The starting design is a 120-residue nanobody, and the prediction cannot settle on where it sits on its target, profilin from Perkinsus. All structures and binding effects here come from computation, not from measurement.

Target sequence: MSWNDYISHYLLSEGKCYAGALGNSSDYKLFAAQGASSEEEGWAATFSEDFVAEVLVDEVTEQTEKVTINEATTLREAMETGTTSHGLFIGGQKYRIVKYETDFDCAGQEVICLFGALGKKGVCVINTGTMLVMGMYDEELGQTGGNCKSACAAFAEFLLQNM

Starting nanobody: QVQLQESGGGLVQAGGSLRLSCAASGRTDSIVAMAWFRQTPGKEREFVAAIFLKGGNMLYADSVKGRLTISRGNAKNTVSLQMNVLKPDDTAVYYCAAESFSGSASIEYWGQGTQVTVSS

Numbering runs sequentially along each chain, with no antibody scheme. The parent is the best design so far.

The binder with N to T at position 57 and A to E at position 105 is predicted to outbind the starting design, and becomes the parent. It now has a defined placement. In CDR2, T57 rests against target F158 and hydrogen-bonds to target N162, a pairing that suits threonine's methyl and hydroxyl groups. E105 in CDR3 makes no consistent contact, though neither edit is tested alone.

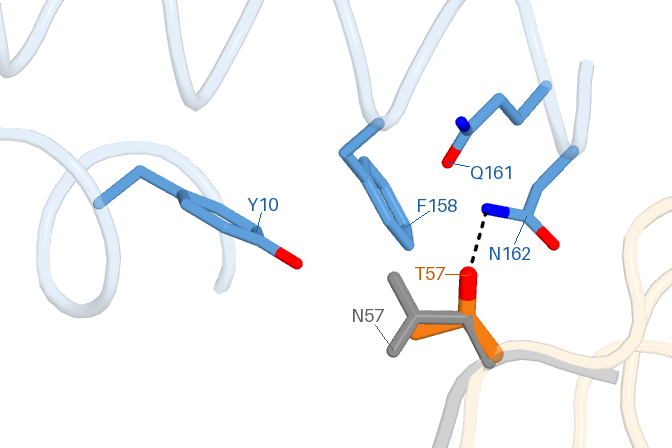
N to T at position 57, with the old side chain gray, the new one orange, and target Y10, F158, Q161 and N162 blue. Dashes in these pictures mark polar contacts in a single prediction; some don't hold up in repeat predictions, and the text doesn't count them.

In the variant with T to S at position 57, E to D at position 99 and F to W at position 101, the predicted hold is far weaker. In the parent's CDR3, E99 hydrogen-bonds to target Y6 and the M1 backbone, while F101 nestles against target W3, Y6 and M163. The variant has no reliable placement. A lost methyl, a shorter acid or a larger ring could each spoil the fit.

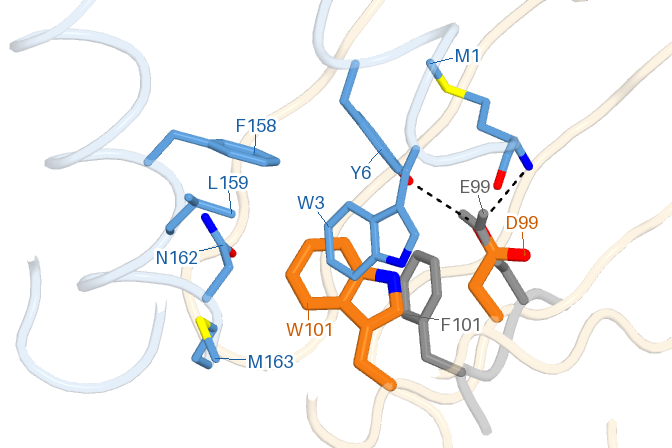
F to W at position 101 and E to D at position 99, with target M1, W3, Y6 and M163.

With G to A at position 56 and G to R at position 103, computed affinity falls sharply. In the parent these glycines only graze target N162 and W3, respectively, so contacts hardly explain why the placement becomes uncertain. The loops may need glycine's flexibility or small size.

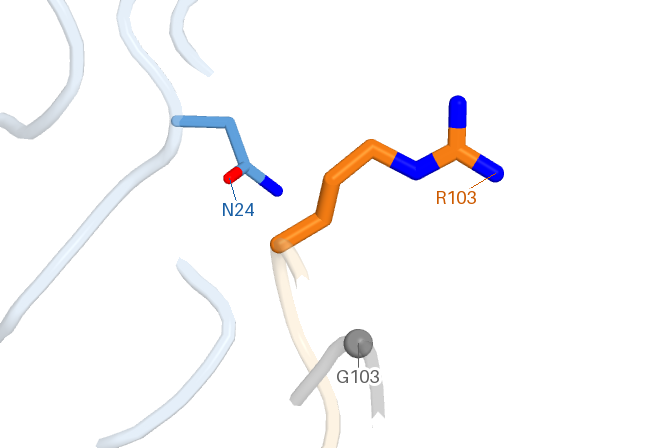
G to R at position 103, with target N24.

According to the prediction, V to N at position 32 and E to I at position 99 make the binder worse at holding the target. The parent's V32, in CDR1, lies against target M163. Asparagine is less suited to that greasy contact, and isoleucine cannot form glutamate's side-chain hydrogen bonds. Either might explain why no clear binding mode emerges.

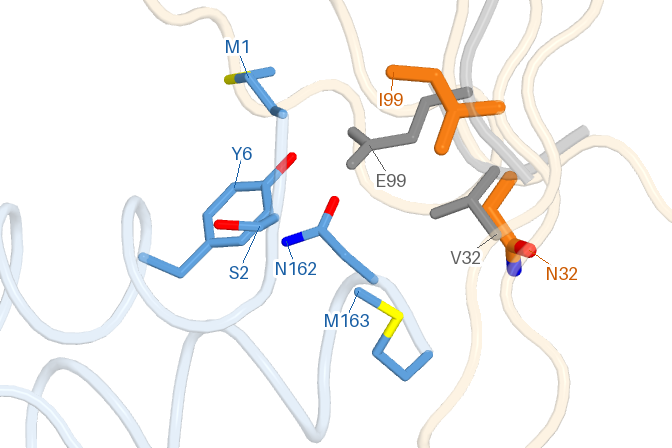
E to I at position 99 and V to N at position 32, with target M1, Y6 and M163.

Taken alone, E to N at position 108 is expected to bind more tightly than the parent, and is carried forward. This CDR3 residue hydrogen-bonds to the backbone of target M1 both before and after, while binder E99 loses its own bond there. The contacts don't explain the gain, though removing a negative charge near E99 might help.

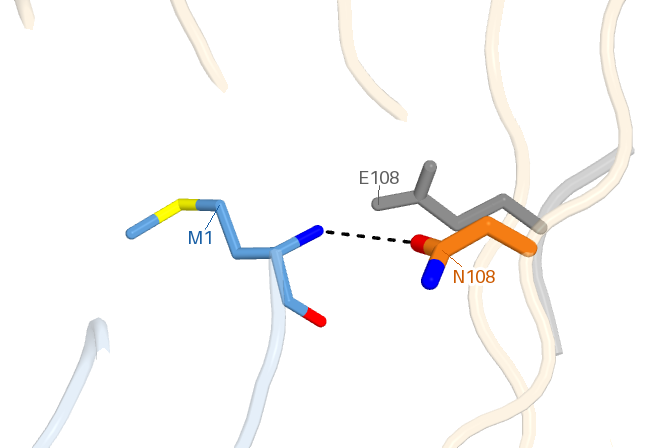
E to N at position 108, with target M1.

In terms of predicted binding, F to Y at position 52 and G to P at position 103 make the binder far inferior to the parent. F52 in CDR2 sits among target Y6, F158, N162 and M163, whereas binder G103 has no lasting contact. The variant's placement is unresolved, perhaps because the hydroxyl crowds that patch or proline constrains CDR3.

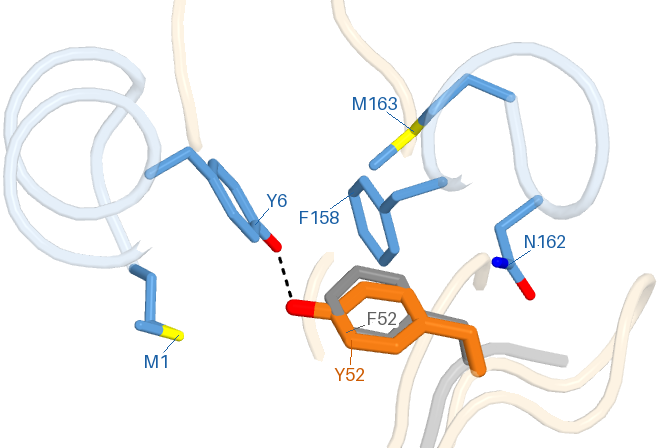
F to Y at position 52, with target Y6, F158, N162 and M163.

The binder with F to L at position 52, K to R at position 54 and E to K at position 99 is predicted to underperform the parent badly. It finds no settled position. The edits remove the ring lying against target Y6 and F158, alter a residue bonded to the target's M163 backbone, and reverse the charge beside target M1 and Y6. Any could contribute.

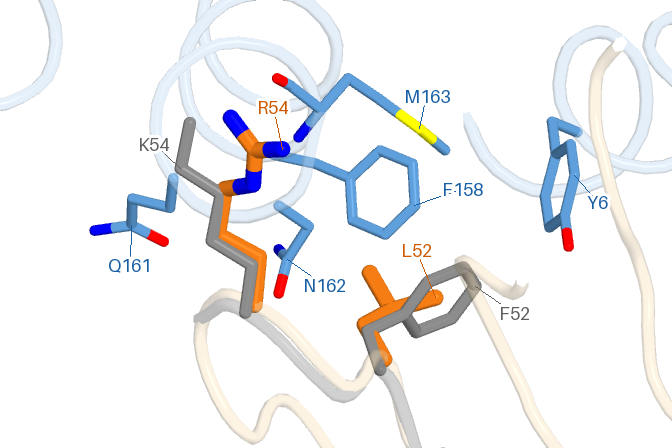
F to L at position 52 and K to R at position 54, overlaid on the parent's pose with target Y6, F158 and M163.

In the variant with T to I at position 57 and N to F at position 108, the modelled hold is much weaker. The parent's residues hydrogen-bond to target N162 and M1, respectively. Both replacements are bulkier and nonpolar, which plausibly explains the loss of a dependable placement.

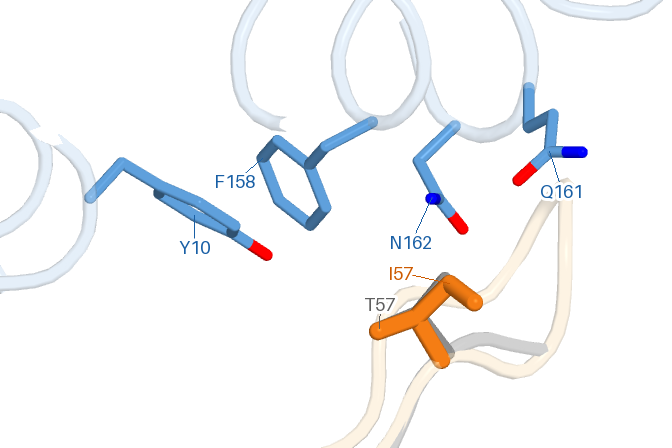
T to I at position 57, with target F158 and N162.

With V to N at position 32, E to I at position 99 and S to V at position 106, predicted affinity falls. V106 in CDR3 presses against target M1, S2 and W3, which serine only skims, and binder L59 and F101 gain contacts with target H9 and Y6, respectively. However, N32 gives up target M163 and merely brushes N162, while I99 keeps target M1 but loses Y6, hydrogen bond included. The losses seem to outweigh the added packing.

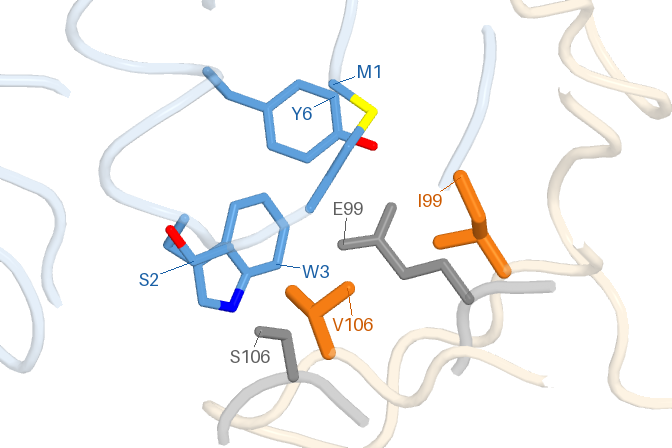
S to V at position 106 and E to I at position 99, with target M1, S2, W3 and Y6.

According to the prediction, E to I at position 99 alone makes the binder far worse at holding the target. No trustworthy placement remains. This isolates E99 as important, probably through its hydrogen bond to target Y6, although the same edit costs less in the earlier combinations.

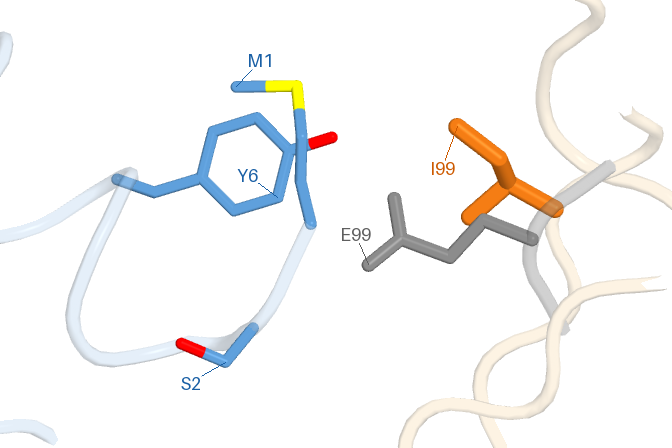
E to I at position 99, with target M1, S2 and Y6.

Taken together, F to P at position 52, T to S at position 57 and F to L at position 101 are expected to loosen binding greatly. The parent's F52 covers target Y6 and F158, T57 also meets F158, and F101 covers target W3 and M163. All three side chains shrink, which may leave too little surface to define a binding mode.

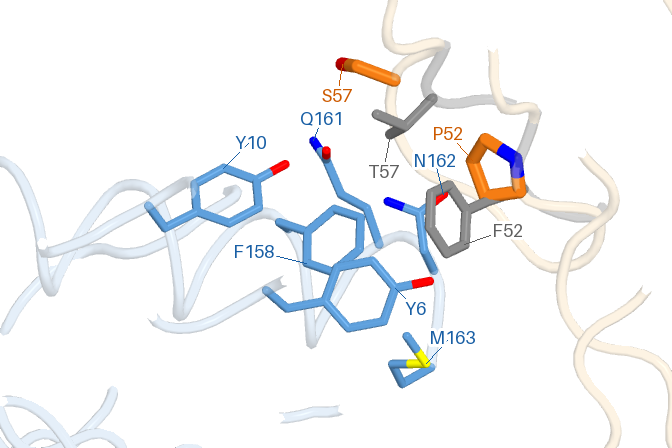
F to P at position 52 and T to S at position 57, overlaid on the parent's pose with target Y6, F158 and N162.

For computed binding, F to Y at position 52, T to I at position 57 and E to W at position 99 leave the binder far inferior to the parent. Its placement is uncertain. Likely causes include added bulk and the removal of polar side chains facing target N162 and Y6.

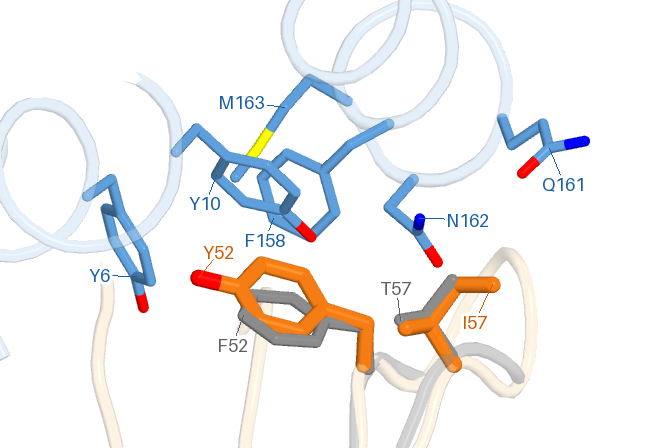
F to Y at position 52 and T to I at position 57, overlaid on the parent's pose with target Y6, F158 and N162.

The binder with S to V at position 106 roughly matches the parent in predicted binding, so the parent stays. Valine turns a glancing touch into packing against target S2 and W3. Binder L59 gains target H9, while E99 regains its bond to the target's M1 backbone but loses packing with Y6. These shifts apparently cancel.

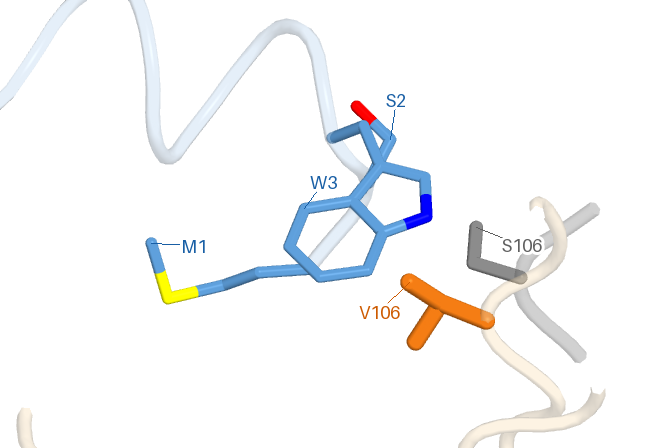
S to V at position 106, with target M1, S2 and W3.

In the variant with V to N at position 32, S to E at position 104 and S to V at position 106, the predicted hold is stronger, and all three edits are kept. E104 retains serine's backbone bond to target W3 and contact with F31, and adds a hydrogen bond to target N24, plausibly through its longer reach. V106 lies against target M1, S2 and W3, while N32 only skims target N162 and M163.

Elsewhere, binder F101 gains target Y6 and F158, and E99 trades packing with target Y6 for a bond to the M1 backbone. Binder F52 loses target M163, and T57 loses its backbone bond to target N162. E104 is a tempting explanation for the gain, but no variant isolates it.

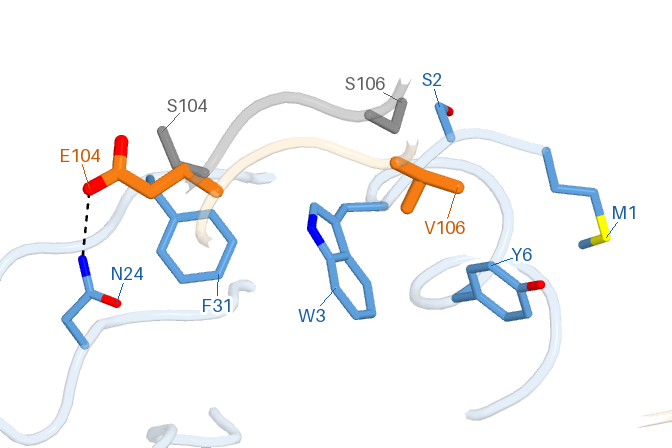
S to E at position 104 and S to V at position 106, with target M1, S2, W3, N24 and F31.

With F to Y at position 52 and F to L at position 101, modelled affinity drops steeply. Both parent rings contact target Y6 and F158, and F101 also reaches target W3 and M163. Adding a hydroxyl to one and replacing the other may disrupt this hydrophobic cluster, as the binder no longer settles in place.

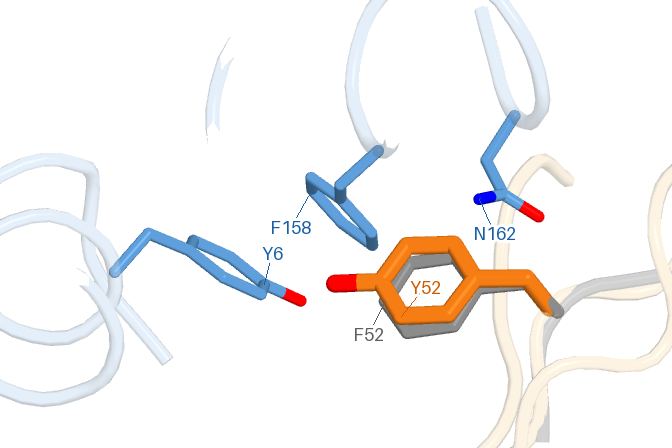
F to Y at position 52, overlaid on the parent's pose with target Y6, F158 and N162.

According to the prediction, G to A at position 55 and S to Q at position 102 make the binder better at holding the target, and both are kept. A55 preserves glycine's backbone bond to target N162 and adds contact with Q161, presumably through its methyl. Binder K54 now leans on target N162, while T57 loses target F158. Position 102 has no stable contact before or after, but an indirect contribution remains possible.

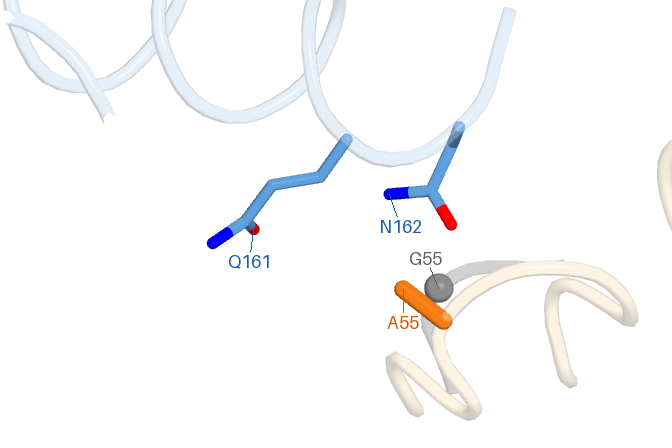
G to A at position 55, with target Q161 and N162.

That variant is the best overall, with a confidently modelled interface and far better predicted binding than the start.

Final nanobody: QVQLQESGGGLVQAGGSLRLSCAASGRTDSINAMAWFRQTPGKEREFVAAIFLKAGTMLYADSVKGRLTISRGNAKNTVSLQMNVLKPDDTAVYYCAAESFQGEEVINYWGQGTQVTVSS

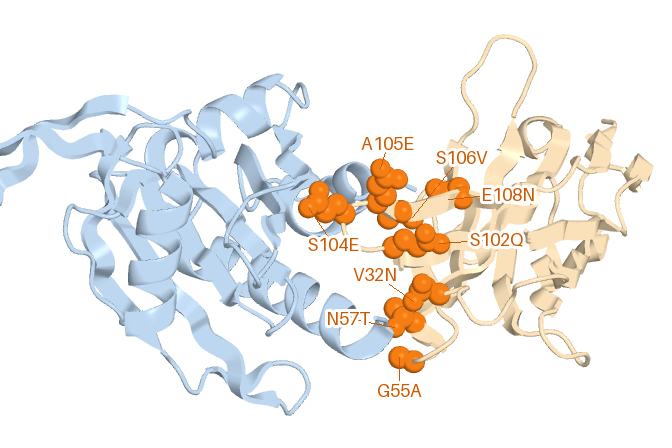
The whole final complex, with the target pale blue, the binder pale orange and side chains that differ from the start as orange spheres.

Against this profilin, the predictions favor a binder that grips both ends of the target chain. Keep phenylalanine at binder positions 52 and 101 to cover target W3, Y6, F158 and M163. Surround them with polar partners: T57 for target N162, K54 for the M163 backbone, E99 for Y6 and the M1 backbone, E104 for N24, and neutral N108 also for the M1 backbone. Binder framework residues F37 and F47 give target M1 a hydrophobic rest. Small nonpolar residues fit at binder positions 55 and 106, although V106 alone brings no clear gain.

Avoid isoleucine at position 99, the one harmful edit tested alone. Every combination replacing binder F52, K54, G56, T57, E99, F101 or G103 also fares worse, so the predictions favor leaving these in place, even though their individual shares of the loss are mostly unresolved.